The target was RimM, a bacterial ribosome maturation factor, here from the Bacteroidota/Chlorobiota group. Its binding site combined short strands with neighboring loops, offering a hydrophobic surface bordered by charged side chains.

Target sequence: MTLYALGKVGRSYGIKGQFKFKPFIDHRRRLLTLSKIYIGPSEKEAVPYEMMDVRFSRDGIIFRVRDIFTREQAKALNGQYIFVDENNVIKPPEGHYYIHDIVGCMVSYGRKKLGKVIDVHRRREGFAQDIWVIEGDPEIWIPVLPAYIKSVDIKKKKIVIQNADGFLPEKKK

The starting design was a helical minibinder of 73 residues: SVLKELKEFLKTPSSKKEAKEKLVELFFKFIDELMEIAEKSPKDMSLSEAVKIEKERQEFKRLFYKKLKELKQ

Co-folded model of the target and the binder:
């Protein structure tokens, strides 16, 4: 079982066992679909918790998990890491993927293997559509949109793109 | 249009770092244009408009990758 670190437990929130979540990467919408997280000082020591609630507010991102009922219990978790199981990694909103999962994937287009993803560009504001940069001479830049992404298999490190002629450099003919 | 912005940028000297950052910005704007077009109803776009848009996209691609290749040299 492979665990992926999402961020850290922050300060306790309220008196009913809620706590703040400090994400490493701002993919907060995916948090709404998590059913189980792991909390611990390391991956090996992480303990599973059932997700009961995720709230977004001016005060930040607030988690509530099963079996944590008091401020004291929540405070005891402060500073620990939060992980998700690779099998429970909830698919990001359409067009969003964890960068560390995408870099290194082999990209195919039809029968051709284009190359590996070597970089991802992500906009800080506005639409959060990524650009995948595929190794090549020149590099190939693909917008991460449903029209162009046929499949993504993070476990096998394979990406299949489609309808991408408009984004490919001119071939030597 | 984003093609005009790319053409103006290509006239201006810049460091490799500055140029790469600008190309990222311009490619995001290009994506924004693609999304706007994709949301148009087919009945709202004439054949001549569609041809013009495709020509602009092809020219953007050509100039973009030409510059990108120069930055890697």
């Amino acid at each position: 079982m492979t665990l992926y670190a999402l961020g850290k437990v922050g300060r306790s929130y309220g008196i009913k066992g809620q706590f703040k979540f400090k994400p490493f990467i701002d993919h907060r919408r995916r948090l709404l679909t998590l059913s189980k997280i792991y909390i611990g000082p390391s991956e090996k020591e992480a303990v599973p918790y059932e997700m009961m609630d995720v709230r977004f507010s001016r005060d930040g991102i607030i988690f509530r998990v099963r079996d944590i009922f008091t401020r004291e219990q929540a405070k005891a978790l402060n500073g620990q890491y939060i992980f998700v199981d690779e099998n429970n990694v909830i698919k990001p909103p359409e067009g969003h993927y964890y960068i560390h999962d995408i870099v290194g994937c082999m990209v195919s287009y039809g029968r051709k293997k284009l190359g590996k993803v070597i970089d991802v560009h992500r906009r800080r504001e506005g639409f959060a559509q990524d650009i995948w940069v595929i190794e090549g001479d020149p590099e190939i830049w693909i917008p991460v949109l449903p029209a162009y992404i046929k499949s993504v298999d993070i476990k096998k490190k394979k990406i299949v793109i489609q309808n991408a002629d408009g984004f490919l450099p001119e071939k030597k003919k | 249009s984003v093609l005009k912005e790319l053409k103006e940028f290509l006239k201006t000297p810049s460091s490799k770092k500055e140029a790469k950052e600008k190309l990222v910005e311009l490619f995001f704007k290009f994506i924004d244009e693609l999304m706007e077009i994709a949301e148009k109803s087919p009945k709202d776009m004439s054949l001549s408009e569609a041809v013009k848009i495709e020509k602009e996209r092809q020219e953007f691609k050509r100039l973009f990758y030409k510059k990108l290749k120069e930055l890697k040299q």

Every structure and binding outcome described here was computed rather than measured.

Residues numbered above 120 belong to the target, and the lower numbers to the binder. At the outset, the binder's second helix laid K20, V24, F27, F28, F30, I31 and L34 across a surface that included H121, I131, W141, P143 and F167, while D32 paired with R123. Its third helix placed F64 and L68 against W141, and K61 and Y65 against the loop around F167. Each mutant was compared with the incumbent, the best design up to that point.

With E54L and K72S, predicted affinity improved over the starting design. Position 54 made no lasting contact as either residue, and position 72 merely went from grazing the target's E139 to grazing D137. Elsewhere, the binder's K20 gained a salt bridge with E139, and M35 settled against L145. Removing K72 may have left E139 freer to pair with K20, though the two mutations could not be judged separately. This mutant became the incumbent.

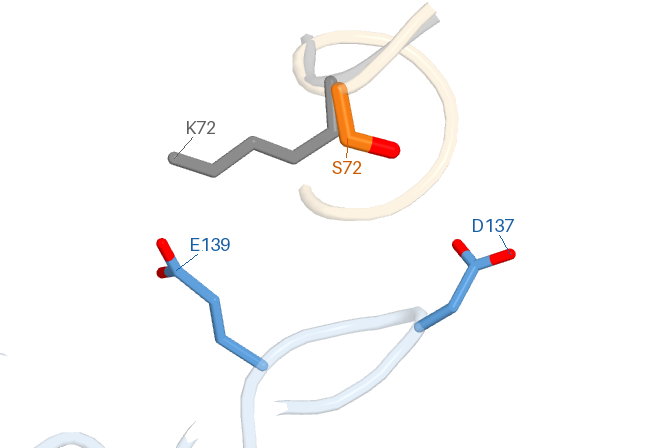
K72S is shown near D137 and E139, with the old side chain in gray, the new one in orange and target residues in blue. In every panel, a dashed line is a polar contact in that particular model; the text follows the consensus of the predictions, so the two can differ.

When F28R, D32E, L34I and F64Y were introduced into the incumbent, predicted binding was greatly weakened. F28 had rested against the target's H121, R122, R123 and I131, whereas arginine made only a hydrogen bond to the Q129 backbone. E32 lost the salt bridge with R123, and I34 left F167, although Y64 still met W141. A positive side chain probably suited this arginine-rich edge poorly. The incumbent stayed.

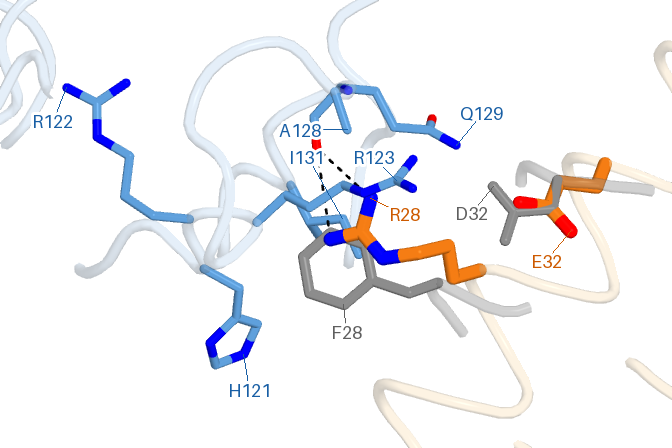
F28R and D32E are shown with the target's H121, R122, R123, Q129 and I131.

In the F27G, F28Y, F64I and L68R mutant, the modelled interaction was much weaker. No reliable binding arrangement emerged, so the new contacts were unknown. F27 had bridged the target's I131, W141, P143 and F167, and glycine would be expected to leave a cavity there and make the helix less stable. The mutant was dropped.

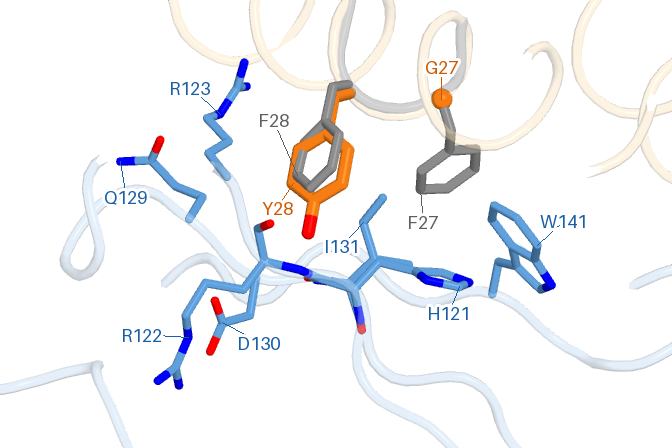
F28Y and F27G, laid onto the earlier design's pose, are shown with the target's H121, R123, I131 and W141.

For L23N, F27Y, F30Y and F64Y, predicted affinity fell sharply, again without a trustworthy model of the complex. L23 had only brushed the target's W141, while the phenylalanines had lain against the hydrophobic patch containing W141 and F167. Each mutation added a polar group, which is costly to bury without a hydrogen-bonding partner, but no single cause could be identified. None was kept.

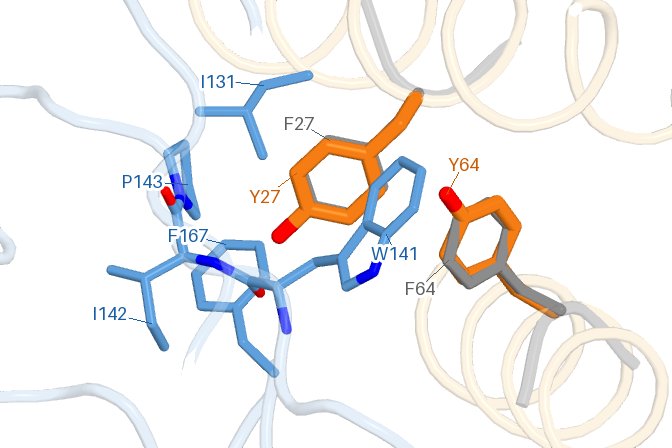
F27Y and F64Y, laid onto the earlier design's pose, are shown with the target's I131, W141, P143 and F167.

Introducing L23Y, F27Y, F30V and Y65F weakened predicted binding severely. Y23 reached the target's W141 and Y27 hydrogen-bonded to its backbone, but Y27 gave up P143 and F167, and the smaller V30 also lost F167. At position 65, phenylalanine stayed against the loops while losing tyrosine's hydrogen bonds to the W141 and F167 backbone. The new contacts apparently could not repay these losses, and the incumbent stood.

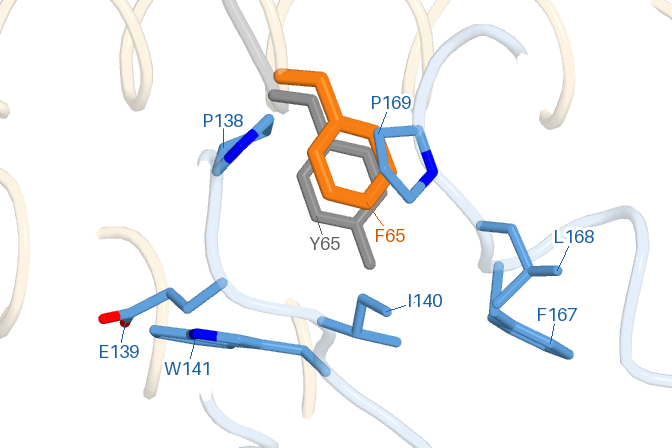
Y65F is shown with the target's P138, I140, W141, F167 and P169.

In the K20I and F64M mutant, the computed interaction was far weaker, and the binder could not be placed with confidence. Both original residues had leaned on the target's W141, and K20 had also paired with E139. Lysine can offer a greasy stem and a charged tip at once, whereas isoleucine cannot form a salt bridge. That may have mattered, as may the loss of the ring at 64. Both mutations were discarded.

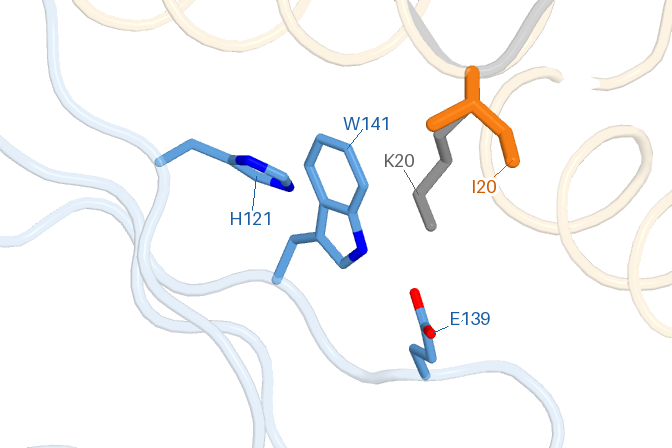
K20I, laid onto the earlier design's pose, is shown with the target's H121, E139 and W141.

With V24T and K61L, predicted affinity diminished. T24 kept valine's contacts with the target's H121 and W141, so the visible change lay mainly at 61. Lysine there had hydrogen-bonded to the D165 and L168 backbone and paired with E170, while leucine only rested on F167. This loop seemed to favor a positive hydrogen-bond donor over a plain hydrocarbon. The incumbent remained.

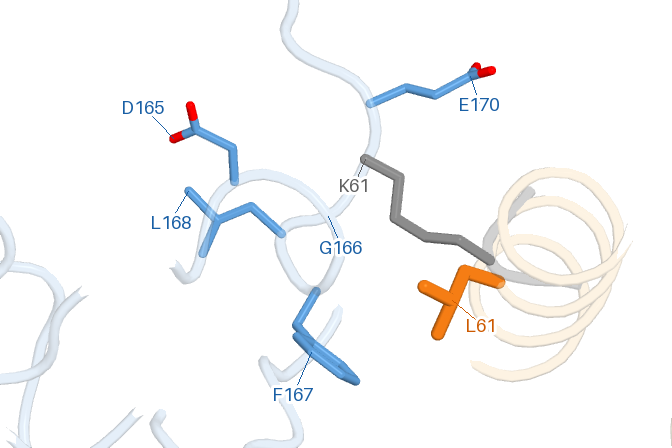
K61L is shown with the target's D165, F167, L168 and E170.

When F27Q and Y65L were introduced, predicted binding was much weakened. Q27 still met the target's I131 and W141 but no longer P143 or F167. L65 touched F167 and L168, without tyrosine's backbone hydrogen bonds or its reach to P138, I140 and P169. The binder's S72 gained a hydrogen bond to D137, seemingly small compensation for losing both central rings. The mutant was set aside.

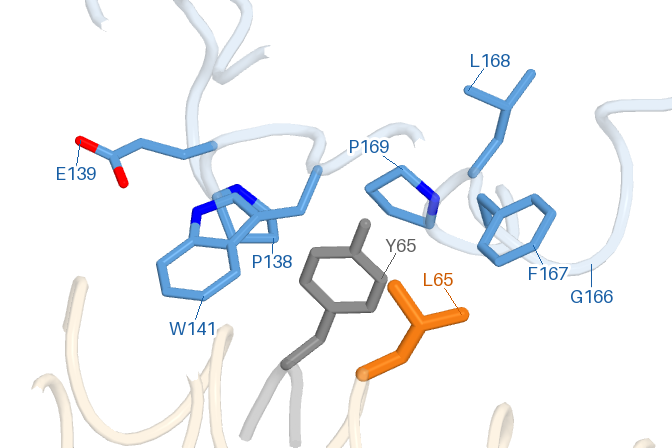
Y65L is shown with the target's P138, W141, F167, L168 and P169.

In the V24L, F28H, Y65M and S72R mutant, the modelled interaction was weakened. L24 extended to the target's R124, and R72 formed a salt bridge with D137. However, H28 turned from the H121 to R123 stretch toward F127 and Q129, the binder's D32 lost R123, and M65 made no backbone hydrogen bonds. Gains at the rim appeared not to offset these losses, so the incumbent was retained.

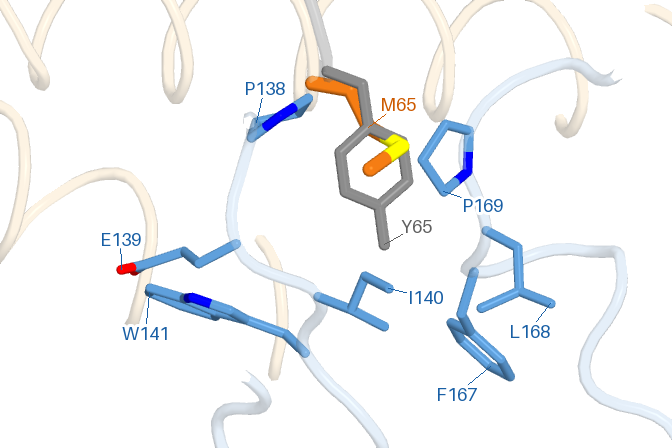
Y65M is shown with the target's P138, I140, W141, L168 and P169.

For F28L, K61F, Y65F and S72D, predicted affinity dropped steeply, and no dependable complex was obtained. The mutations removed the ring that had lain against the target's R123, along with the lysine amine and tyrosine hydroxyl that could bond to the loop around F167. They also put an acid where serine had grazed D137. Any of these could have contributed, and none was carried forward.

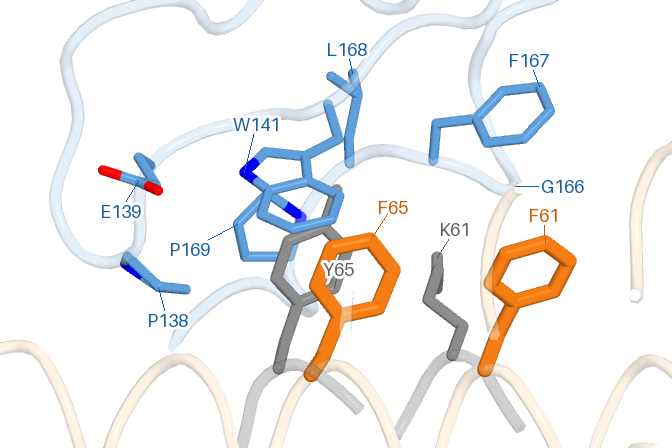
Y65F and K61F are shown with the target's P138, W141, F167, L168 and P169.

Introducing K61V and Y65F greatly weakened predicted binding. Both new side chains still touched the target's F167, and F65 lay against W141, but the backbone hydrogen bonds from both positions and the salt bridge with E170 were gone. Hydrophobic contact alone seemed insufficient beside a loop with exposed backbone groups. The incumbent was unchanged.

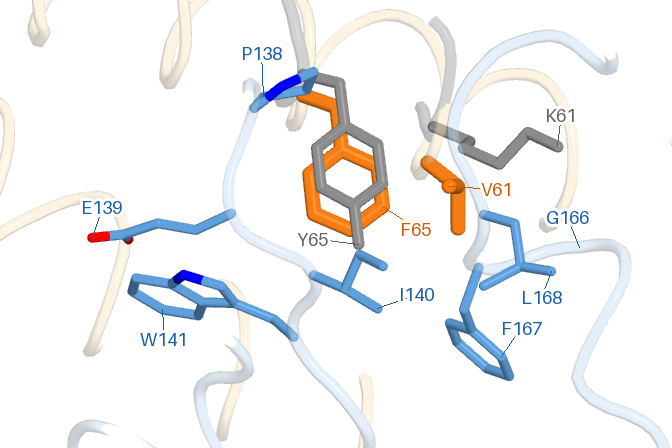
Y65F and K61V are shown with the target's I140, W141, F167 and L168.

In the F28T and L68R mutant, the computed interaction was much weaker. T28 only skimmed the target's A128, Q129 and I131, in place of phenylalanine's broad contact. R68 stayed on W141 and paired with E139, but the binder's K20 lost both of those partners, so the new salt bridge was probably an exchange with little net benefit. This mutant was also dropped.

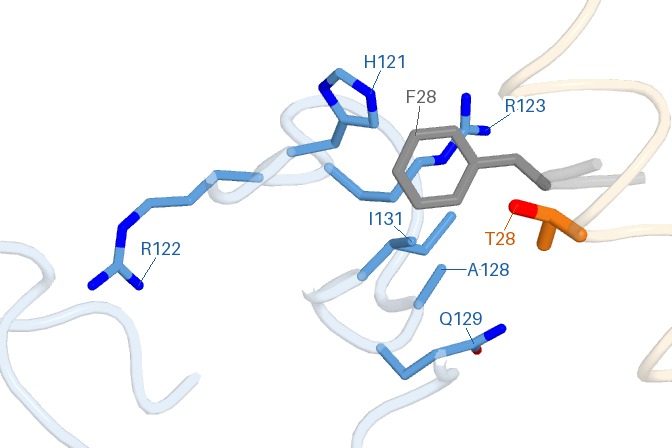
F28T is shown with the target's H121, R123, A128, Q129 and I131.

With F30Y, M35R, I37T and A38K, predicted affinity improved. Y30 kept an aromatic ring on the target's F167, and R35 kept contact with L145 while releasing Q129, which the binder's F28 and I31 now touched. T37 made no lasting contact, and K38 only grazed A147. More polar side chains may have suited these outer positions, but the contacts did not clearly explain the gain. All four mutations passed into the new incumbent.

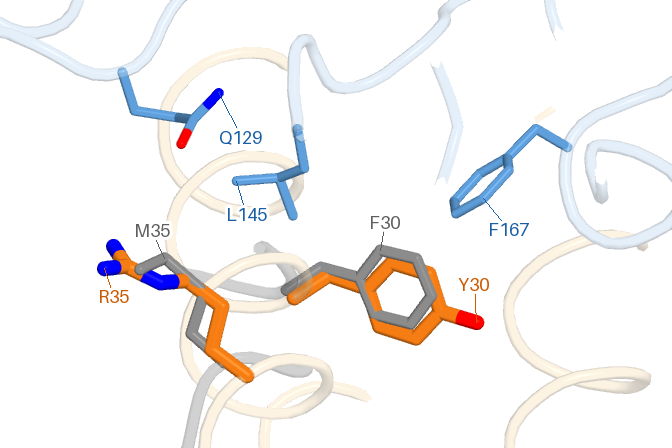
M35R and F30Y are shown with the target's Q129, L145 and F167.

When F28L, Y30F, Q58R and L68N were introduced into this incumbent, predicted binding was weakened. F30 and N68 kept their contacts with the target's F167 and W141, respectively, and R58 remained at the fringe near E170. L28 lost H121, R122 and the backbone hydrogen bond to R123, while the binder's I31 left I131 and D32 lost its salt bridge. Leucine appeared too small to replace the ring. The incumbent stayed.

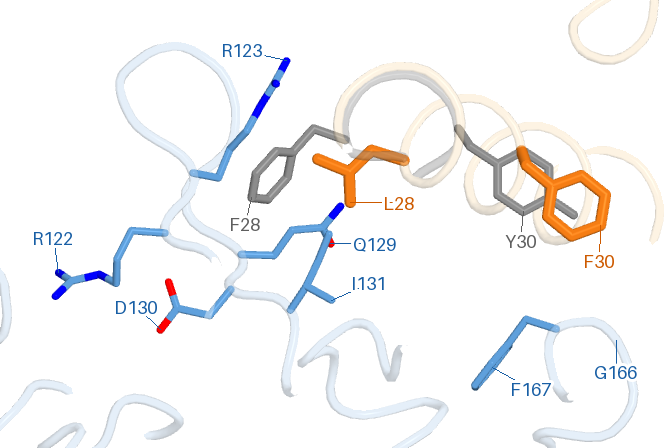
F28L and Y30F are shown with the target's R122, R123, Q129, I131 and F167.

In the I31T and K69F mutant, the modelled interaction was greatly weakened. T31 still touched the target's Q129 and P143 but no longer reached I131. F69 kept lysine's contact with P138 but lost its salt bridge with D137, and the binder's K20 also parted from E139. Putting a polar group in the hydrophobic patch and removing a charge from the acidic rim probably suited neither region. Neither mutation was kept.

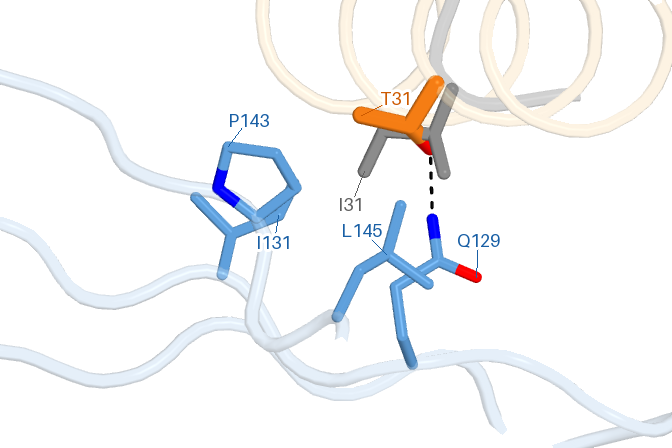
I31T is shown with the target's Q129, I131, P143 and L145.

With I31M, R35I, L54E and F64L, predicted affinity was about the same as the incumbent's. M31 exchanged the target's I131 for L145, I35 stayed on L145, L64 stayed on W141, and position 54 remained out of contact. The binder's F27 slipped off F167, while L23 gained W141. These positions seemed to accept other hydrophobic shapes, at least in combination, but with no clear gain the incumbent was kept.

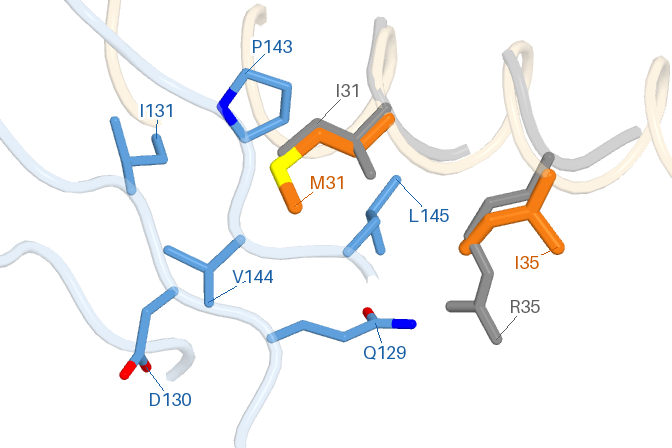
I31M and R35I are shown with the target's Q129, I131, P143 and L145.

Introducing F27Q, Y30I, Y65F and K69D weakened predicted binding drastically. Q27 lost the target's P143 and F167, I30 also left F167, and F65 again lacked the backbone hydrogen bonds. D69 replaced a salt bridge with a negative charge close to D137, where repulsion would be expected. The mutant was discarded.

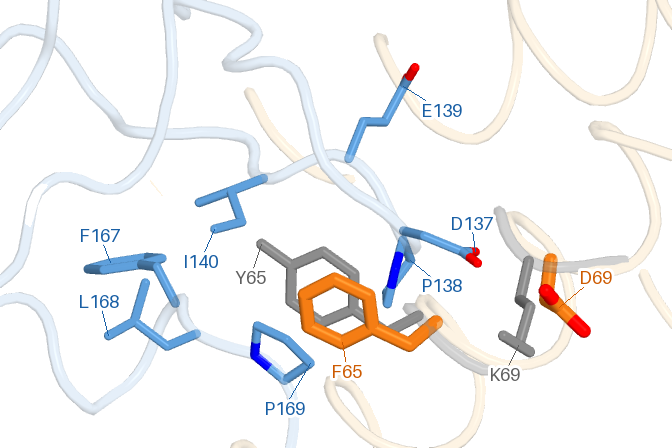
Y65F and K69D are shown with the target's D137, P138, I140, F167 and P169.

In the F28V and F64I mutant, the computed interaction was weakened. V28 touched only the target's R123, I64 fell away from W141, and the binder's I31 lost Q129 and I131. Both replacements branch close to the backbone, which may have limited their reach, since leucine had kept more contact at each position. The incumbent remained.

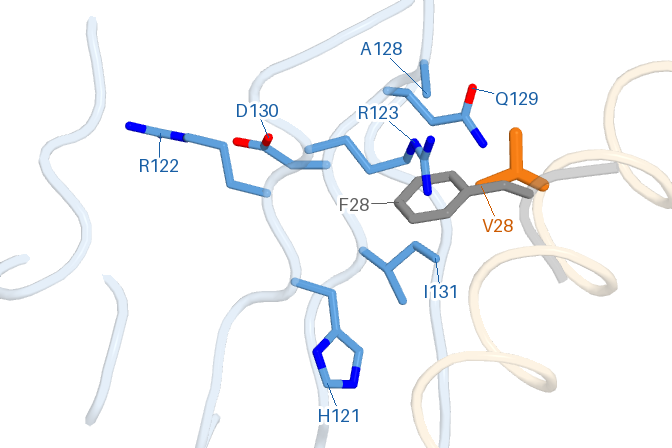
F28V is shown with the target's H121, R122, R123, Q129 and I131.

The best design overall therefore carried F30Y, M35R, I37T, A38K, E54L and K72S. Its interface was modelled with confidence, and it was predicted to bind far better than the starting design.

Final sequence: SVLKELKEFLKTPSSKKEAKEKLVELFFKYIDELRETKEKSPKDMSLSEAVKILKERQEFKRLFYKKLKELSQ

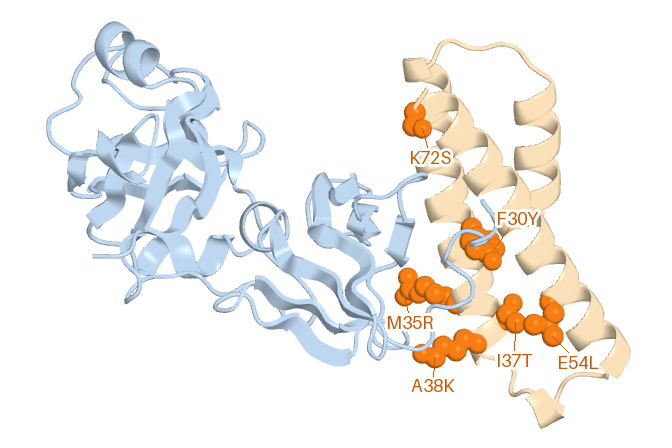
The final complex is shown with the target in pale blue, the binder in pale orange and the side chains that differ from the start as orange spheres.

The predictions favored a binder with an aromatic center: F27 across the target's I131, W141, P143 and F167, F28 against the H121 to R123 stretch, and Y65 combining ring contact with backbone hydrogen bonds. Every mutant that altered one of these was predicted to bind worse, although each also carried other mutations. Around them, the models favored an aromatic ring at 30 and hydrophobic side chains at 24, 31, 34, 64 and 68, with methionine at 31 and leucine at 64 tolerated together.

At the rim, the favored design matched the target's charges, with K20 facing E139, K61 facing E170 and the nearby backbone, K69 facing D137, and D32 facing R123. The predictions argued against shrinking the central rings, removing the hydroxyl at 65, replacing these lysines with hydrophobic residues, or placing an acid beside D137. The predicted gains came from changing the periphery while leaving the center intact.